A nanobody against a Miro domain, swap by swap

Our target is a Miro domain-containing protein from a bony vertebrate, possibly just one domain of the full protein. The binder is a nanobody of 118 residues.

Target sequence: MRRDVRILLLGEAQVGKTSLILSLVGEEFPEEVPPRAEEITIPADVTPEKVPTHIVDYSEAEQTDEELRQEIHKANVVCVVYDVSEEATIEKIRTKWIPLVNGGSTRGPRVPIILVGNKSDLRPGSSMEAVLPIMSQFPEIETCVECSAKNLRNISELFYYAQKAVLHPTAPLYDPEAKRVTSCQPG

Starting nanobody: QVQLVEYGGGSVQAGGYLRLSCVASGSSVSELIVGWYRQAPGKERELVASINTLGILRYADSVKGRFTISRDNAKNTVYLQMNSLKPEDTAVYYCAARERGRKIYPYWGQGTQVTVSS

In silico complex, binder last:
């Protein structure tokens, strides 16, 4: 049925997005971080669903707006990374990244979005009040995860939630019938 | 104290295949990042492939599409399947392992020779 899961990571330059990708693969905090991580393929046999997963980094420094639109079009799920300690990066979720992902289109299904709060080692659980209104405003946001590339916290969970959003579409963030929703996971 | 032993090296003609095994003891391979390195004569040791504790794989550009790393937790073994072998793949192949959170590989096998003839 499903062939591949393609995960695209977006976010402001200094949020540690590329470090997250590198720490997932290397399971250590990288000392030198390139402007863009090489695409990573996770083989099907390491996922519960036996489906290959591709993790794609975006770099404003290296890629044009047209290349971004193409990567968004190919993505099955988008992870928007912010810095839990930097309010400005949280505001960019609403003002920049969600509009770019949606492309101003009023047609067709929207790409599911996972919010990723990096650098939780600096302020664990501190971003919840700031992101909940954003999650309520945009139903395409499936959930959020707080993580730390530095402490290797919730790195695999980020990948799991992104894959799950594609393979097992869940109820909206708030579901009156279930009386519970998937919420931000500080770790 | 982790110990690693490589098996499966040998001589093969270009276009052939070999499968290397790295058998670990002293720790579960599921708790380690395991890599295959190779060193040709006069060259520096280079990473060929690795598998991390989550099962995520990395490959050197020179072997992508030809080599496959895999792990069997029940046998505490990591494999390197080498297909479409080329003379440039001739080297001593080493299994190496490290714990999560550390960059340096403290555990190394003694290596196994792979020779690919034209």
């Amino acid at each position: 049925m499903r062939r591949d899961v393609r995960i695209l990571l977006l976010g402001e330059a200094q949020v540690g997005k590329t470090s997250l990708i590198l720490s997932l693969v290397g399971e250590e905090f990288p000392e030198e971080v390139p402007p863009r991580a090489e695409e990573i393929t996770i083989p099907a046999d390491v996922t519960p669903e036996k489906v290959p997963t591709h993790i794609v980094d975006y770099s404003e420094a290296e890629q044009t707006d047209e290349e971004l639109r193409q990567e968004i079009h190919k993505a099955n799920v988008v992870c928007v990374v912010y810095d839990v300690s930097e309010e400005a990066t949280i505001e960019k979720i609403r003002t920049k990244w969600i509009p770019l992902v949606n492309g101003g289109s009023t047609r067709g299904p929207r790409v599911p979005i996972i919010l990723v709060g990096n650098k939780s080692d600096l302020r664990p659980g501190s971003s919840m009040e700031a992101v909940l209104p954003i999650m309520s405003q945009f139903p395409e946001i499936e959930t959020c995860v707080e993580c730390s590339a530095k402490n290797l916290r919730n790195i695999s969970e980020l990948f799991y939630y992104a894959q799950k959003a594609v393979l097992h579409p869940t109820a909206p963030l708030y579901d009156p019938e279930a009386k519970r929703v998937t919420s931000c996971q500080p770790g | 104290q982790v110990q690693l032993v490589e098996y499966g090296g040998g001589s093969v003609q270009a276009g052939g295949y070999l499968r290397l095994s790295c058998v670990a003891s002293g720790s579960s391979v599921s708790e380690l990042i395991v890599g295959w390195y190779r060193q040709a004569p006069g060259k520096e040791r280079e990473l060929v492939a690795s598998i991390n504790t989550l099962g995520i794989l990395r490959y050197a550009d020179s072997v992508k599409g030809r080599f496959t790393i895999s792990r069997d937790n029940a046998k505490n073994t990591v494999y390197l399947q080498m297909n479409s072998l080329k003379p440039e793949d001739t080297a001593v192949y080493y299994c190496a392992a490290r714990e999560r959170g550390r960059k340096i590989y403290p555990y190394w096998g003694q290596g196994t020779q792979v020779t690919v003839s034209s």

The target's site centres on helical Leu24, Val25 and Gly26, followed by a loop bearing Glu27, Glu28, Phe29 and Glu31. Nearby lie a hydrophobic patch of Ile42, Pro43 and Val46, and also Leu152 and Ser156. Numbering runs sequentially along each chain, without an antibody scheme.

All structures and binding effects here are model predictions, and experiments might show something different. Each step makes swaps in the nanobody and compares the result with the parent, the best design so far.

1. We begin with Leu54→Asp + Arg98→Lys. In CDR2, Leu54 rests against target Ser156; in CDR3, Arg98 hydrogen-bonds to the backbone of target Gly26. The pair is expected to hurt badly, and no reliable binding arrangement emerges. Aspartate may be unwelcome near an acidic loop, and lysine may miss arginine's hydrogen bond, but we cannot separate the effects.

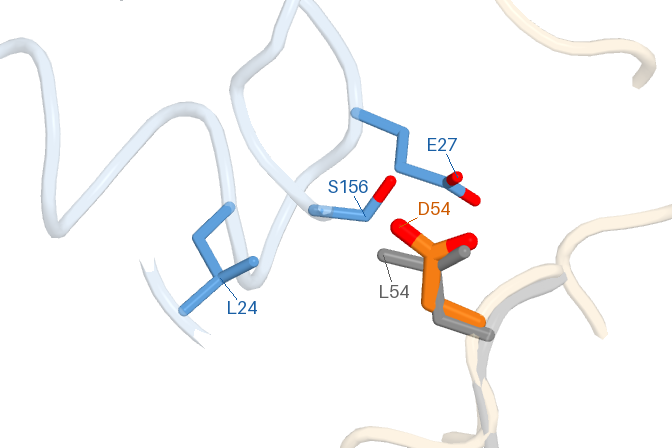
Leu54→Asp, overlaid on the parent's pose near target Leu24, Glu27 and Ser156, with the old side chain gray, the new one orange and target residues blue. Throughout, dashed lines are the polar contacts of just the one model drawn; the text follows the consensus of the predictions, so the two can differ.

2. Next comes Leu54→Asn + Gly55→Ser + Gly101→Ala + Arg102→Tyr. Beside Leu54, Gly55 grazes target Pro43 and Val46. In CDR3, Gly101 makes a backbone-to-backbone hydrogen bond with target Glu27, while Arg102 brushes Glu27 and Glu28. The variant comes out far behind in the prediction, without a trustworthy placement. Either glycine may occupy a spot too tight for a side chain.

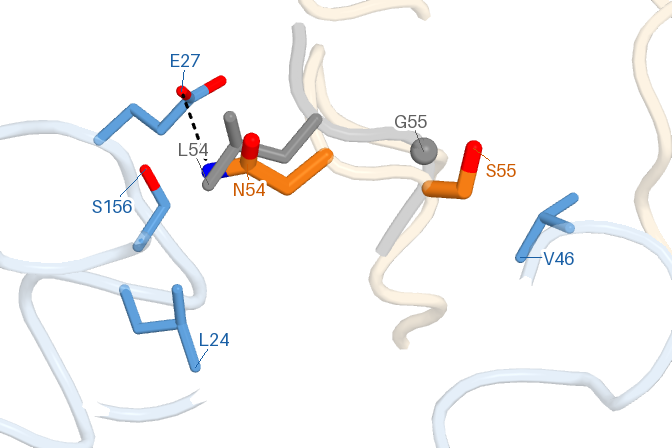
Leu54→Asn and Gly55→Ser, with target Leu24, Glu27, Val46 and Ser156.

3. Arg98→Lys + Gly101→Thr changes residues that bond to the target backbone at Gly26 and Glu27, respectively. The modelled interaction gets much weaker, and the docking is uncertain. Branched threonine may distort a turn that suits glycine, with the lysine possibly adding to the damage.

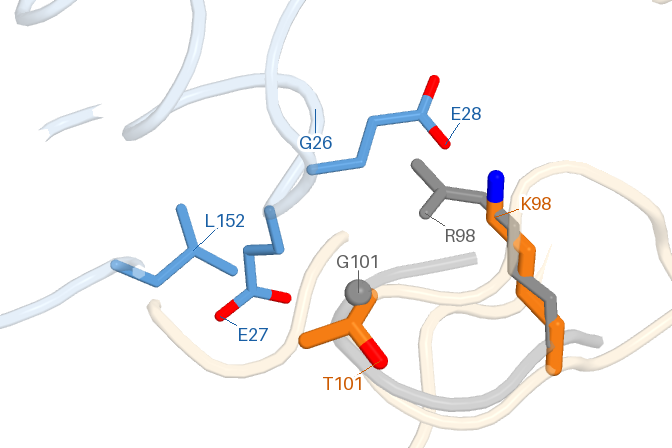
Gly101→Thr and Arg98→Lys, with target Gly26, Glu27, Glu28 and Leu152.

4. Leu57→Trp replaces a CDR2 side chain lying against target Pro43. It comes out ahead in the prediction and becomes the parent. Tryptophan touches the same proline, and its broad aromatic face probably covers that ring better.

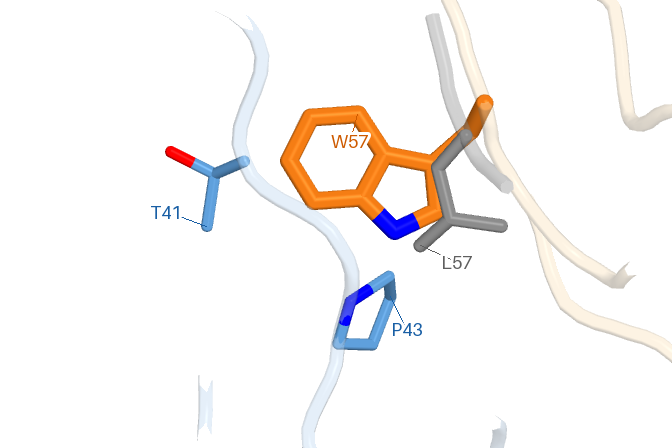
Leu57→Trp, with target Thr41 and Pro43.

5. Now take Ile33→Leu + Asn52→Phe. Ile33 in CDR1 and Asn52 in CDR2 both lean on target Glu27, and Asn52 also hydrogen-bonds to the backbone of Leu24 and Val25. These swaps are expected to hurt greatly, and the model finds no convincing complex. Phenylalanine is bulky and lacks asparagine's bonding amide, making it the likelier cause, though neither swap is tested alone.

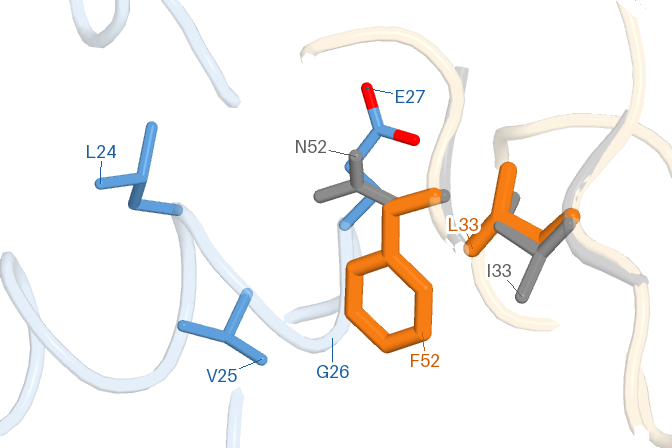
Asn52→Phe and Ile33→Leu, overlaid on the parent's pose near target Leu24, Val25, Gly26 and Glu27.

6. Arg102→Tyr + Lys103→Met alters neighbours in CDR3. Arg102 only skims the acidic loop, whereas Lys103 in this parent packs against target Glu28 and Glu31, salt-bridges to Glu28 and hydrogen-bonds to the Phe29 backbone. The modelled interaction weakens sharply. Tyrosine stays peripheral; methionine keeps the packing but loses the polar bonds. Removing positive charge beside these glutamates is a plausible explanation.

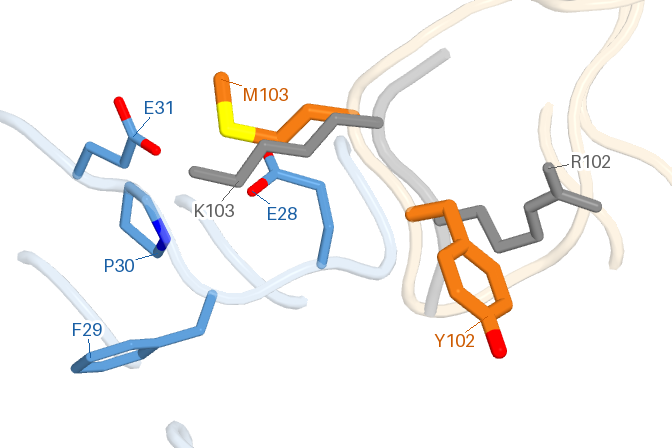
Lys103→Met and Arg102→Tyr, with target Glu28, Phe29, Pro30 and Glu31.

7. In Leu54→Lys + Arg98→Lys, the leucine being replaced now only grazes target Leu24, Glu27, Val46 and Ser156, and the arginine still holds Gly26. The design comes out behind in the prediction. Both lysines make only glancing contact, although binder Trp57 gains packing on target Thr41. The missing Gly26 bond may account for the decline.

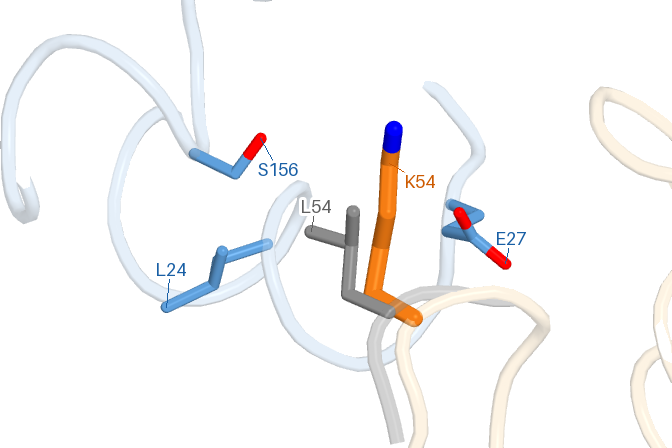
Leu54→Lys, with target Leu24, Glu27 and Ser156.

8. Leu54→Glu changes that lightly touching leucine alone. Predicted binding is essentially unchanged, so the parent stays. Glutamate hydrogen-bonds to target Ser156 but brings negative charge near Glu27, and the two effects may cancel. Acidity at this position is therefore unlikely to explain step 1 by itself.

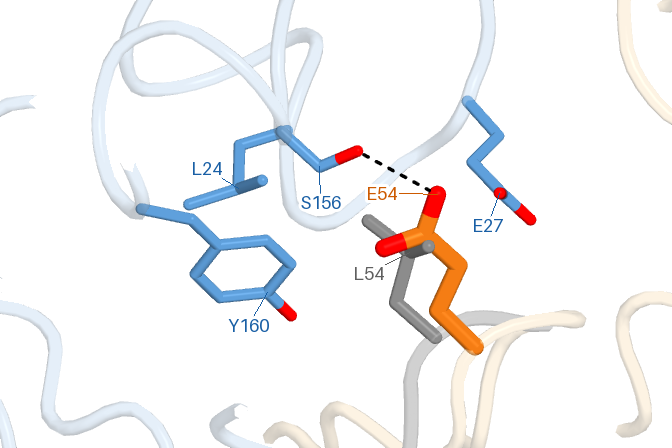
Leu54→Glu, with target Leu24, Glu27, Ser156 and Tyr160.

9. Gly55→Ala adds a methyl group where CDR2 passes lightly over target Pro43 and Val46. It is expected to hurt. Alanine does pack against Val46, so the contacts do not explain the loss; perhaps the loop needs glycine's backbone freedom.

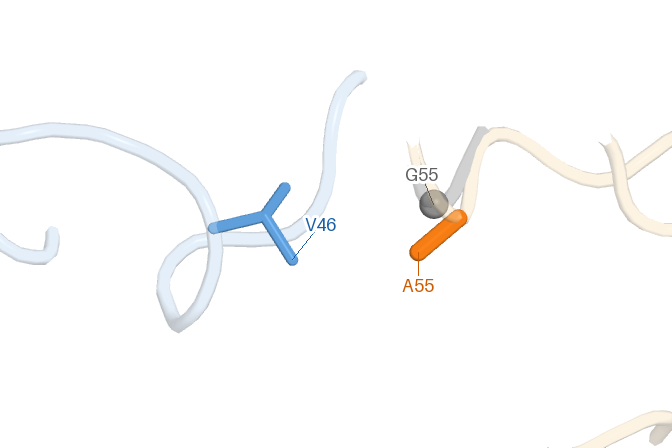
Gly55→Ala, with target Val46.

10. With Arg98→His, only the partner of the target's Gly26 backbone changes. The modelled interaction gets weaker. Histidine hardly reaches Gly26, and binder Lys103 loses its bonds to target Glu28 and Phe29, though Trp57 picks up Thr41. Arginine's long reach and guanidinium group may help position the whole CDR3 loop.

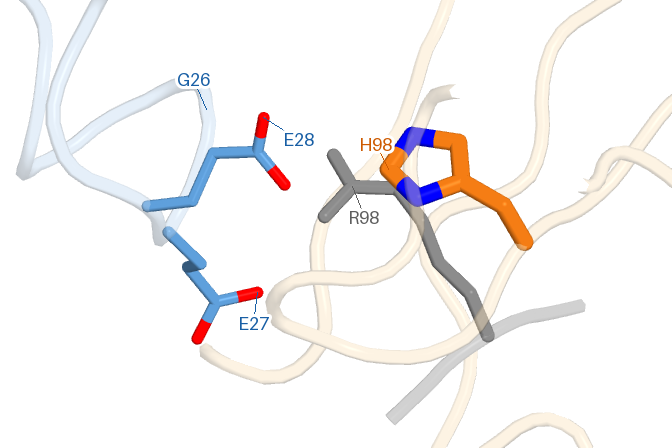
Arg98→His, with target Gly26, Glu27 and Glu28.

11. Arg98→Lys + Lys103→Arg exchanges the residues that bond to target Gly26 and to Glu28 and Phe29. The exchange comes out behind in the prediction. Lys98 gives up Gly26 and salt-bridges to Glu28; Arg103 keeps the packing and the Phe29 bond but loses that bridge. Net charge is conserved, so geometry seems to matter too.

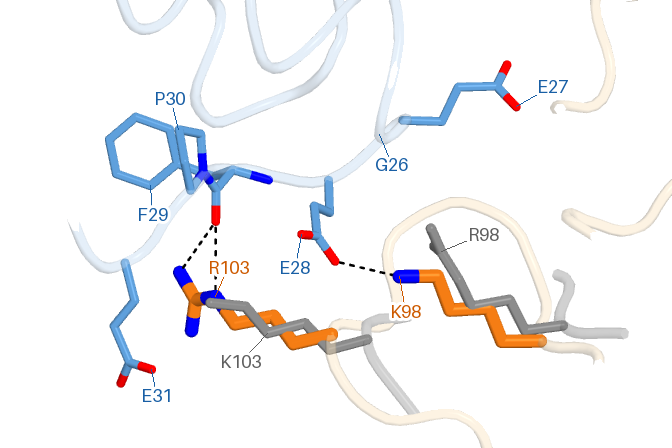
Lys103→Arg and Arg98→Lys, with target Gly26 through Glu31.

12. Consider Leu32→Tyr + Ile33→Val + Val34→Thr + Arg58→Lys. In CDR1, Ile33 touches target Glu27, while its neighbours have no lasting target contact; in CDR2, Arg58 lies against target Val25. Together the swaps are expected to help, and all pass into the new parent. Their own contacts are unchanged, but binder Arg98 gains a hydrogen bond to the Glu27 backbone. The loops may settle more favorably, though no single swap can be credited.

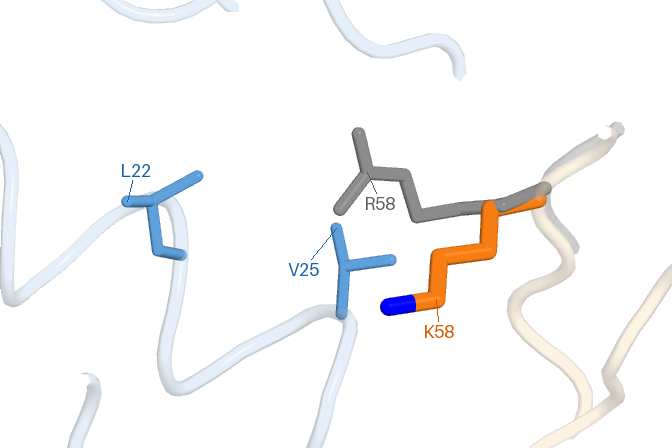
Arg58→Lys, with target Leu22 and Val25.

13. Trp57→Ile + Arg100→Thr replaces the ring on target Pro43 and a well-connected CDR3 arginine. Arg100 packs against target Glu27 and Leu152, salt-bridging to the former and hydrogen-bonding to the latter's backbone. The variant falls far behind in the prediction and cannot be placed reliably. Short, neutral threonine presumably cannot span those partners, and isoleucine may cover the proline less well.

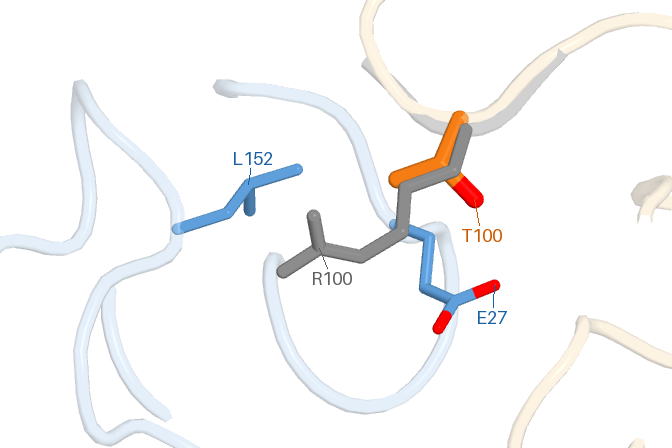
Arg100→Thr, overlaid on the parent's pose near target Glu27 and Leu152.

14. Leu54→Pro + Gly55→Arg + Trp57→Tyr + Lys103→Thr touches both loops. Leu54 and Gly55 skim the target, Trp57 covers its Pro43, and Lys103 engages its Glu28, Phe29 and Glu31. The set is expected to hurt severely, leaving no dependable binding geometry. Proline and the loss of glycine could reshape CDR2, while threonine cannot form lysine's salt bridge.

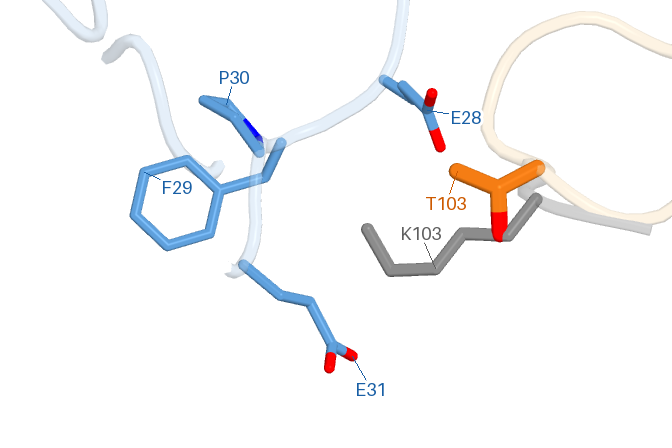
Lys103→Thr, overlaid on the parent's pose near target Glu28, Phe29, Pro30 and Glu31.

15. We turn to Leu54→Arg + Ile56→Phe + Arg100→Lys + Arg102→Gly. Ile56 nestles against target Leu24, Val25 and Ile42, Arg100 links Glu27 with Leu152, and the other two touch lightly. The modelled interaction becomes far weaker. Arg54 bonds to target Ser156, Phe56 trades Val25 for Val46, and Gly102 stays marginal. Binder Arg98 gains a Glu28 salt bridge as Lys103 leaves Glu31. Lys100 keeps its packing but loses its polar bonds, which may be the largest cost.

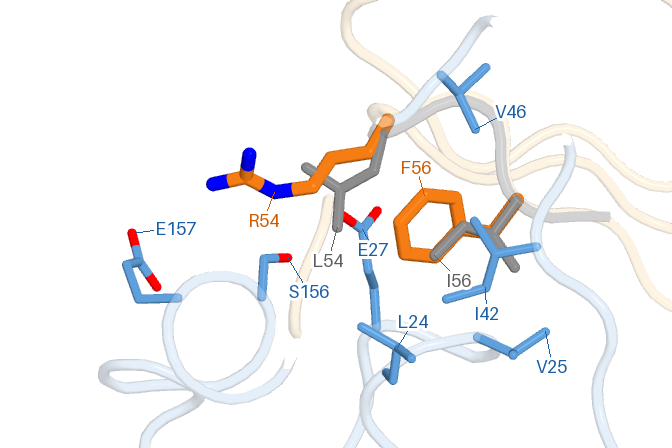
Ile56→Phe and Leu54→Arg, with target residues including Leu24, Val25, Ile42, Val46 and Ser156.

16. Arg102→Thr + Tyr105→Arg changes a CDR3 residue that brushes target Glu27 and Glu28, and another with no stable target contact. The modelled interaction gets stronger, and both swaps are kept. Thr102 packs against target Phe29 and hydrogen-bonds to its backbone. Binder Arg98 gains a Glu28 salt bridge, while Lys103 stops packing on Glu31. A small hydroxyl-bearing residue seems to fit here, though Arg105, still without steady contact, could contribute through its charge.

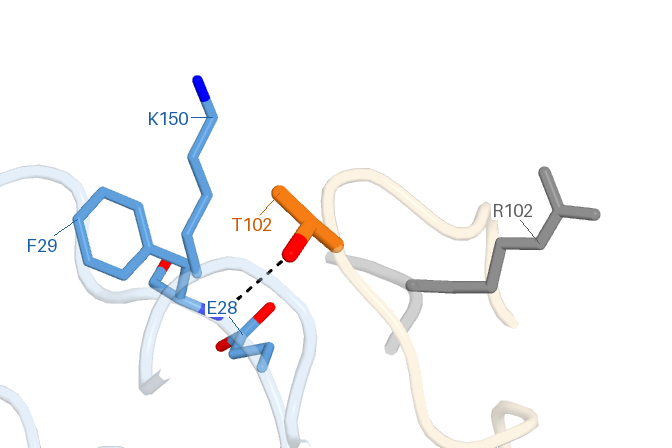
Arg102→Thr, with target Glu28, Phe29 and Lys150.

That last design is the best overall. It carries the swaps from steps 4, 12 and 16, has a confidently modelled interface, and comes out far ahead of the start in the prediction.

Final nanobody: QVQLVEYGGGSVQAGGYLRLSCVASGSSVSEYVTGWYRQAPGKERELVASINTLGIWKYADSVKGRFTISRDNAKNTVYLQMNSLKPEDTAVYYCAARERGTKIRPYWGQGTQVTVSS

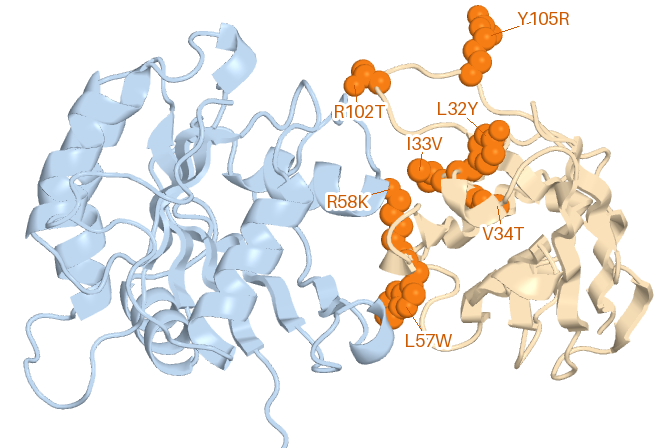
The final complex, with the target pale blue, the nanobody pale orange and side chains that differ from the start as orange spheres.

So what does this target want? The predictions favor a binder that grips both the charges and the exposed backbone from target Leu24 to Phe29. In CDR3, that means Arg98 for Gly26, Glu27 and Glu28, Arg100 for Glu27 and Leu152, glycine at 101 and threonine at 102, with lysine preferred over the alternatives tried at 103. Binder Asn52 and Thr53 add hydrogen bonds, and Val33 packs on target Glu27.

On the hydrophobic side, the predictions favor binder Ile56 against target Leu24, Val25 and Ile42, Trp57 over Pro43, and glycine at 55. They argue against enlarging those glycines, putting bulk at 52, stripping positive charge from CDR3, or treating lysine and arginine as interchangeable at 98 and 100. Much of this rests on combined swaps; the cleanest evidence supports Trp57, Gly55 and Arg98.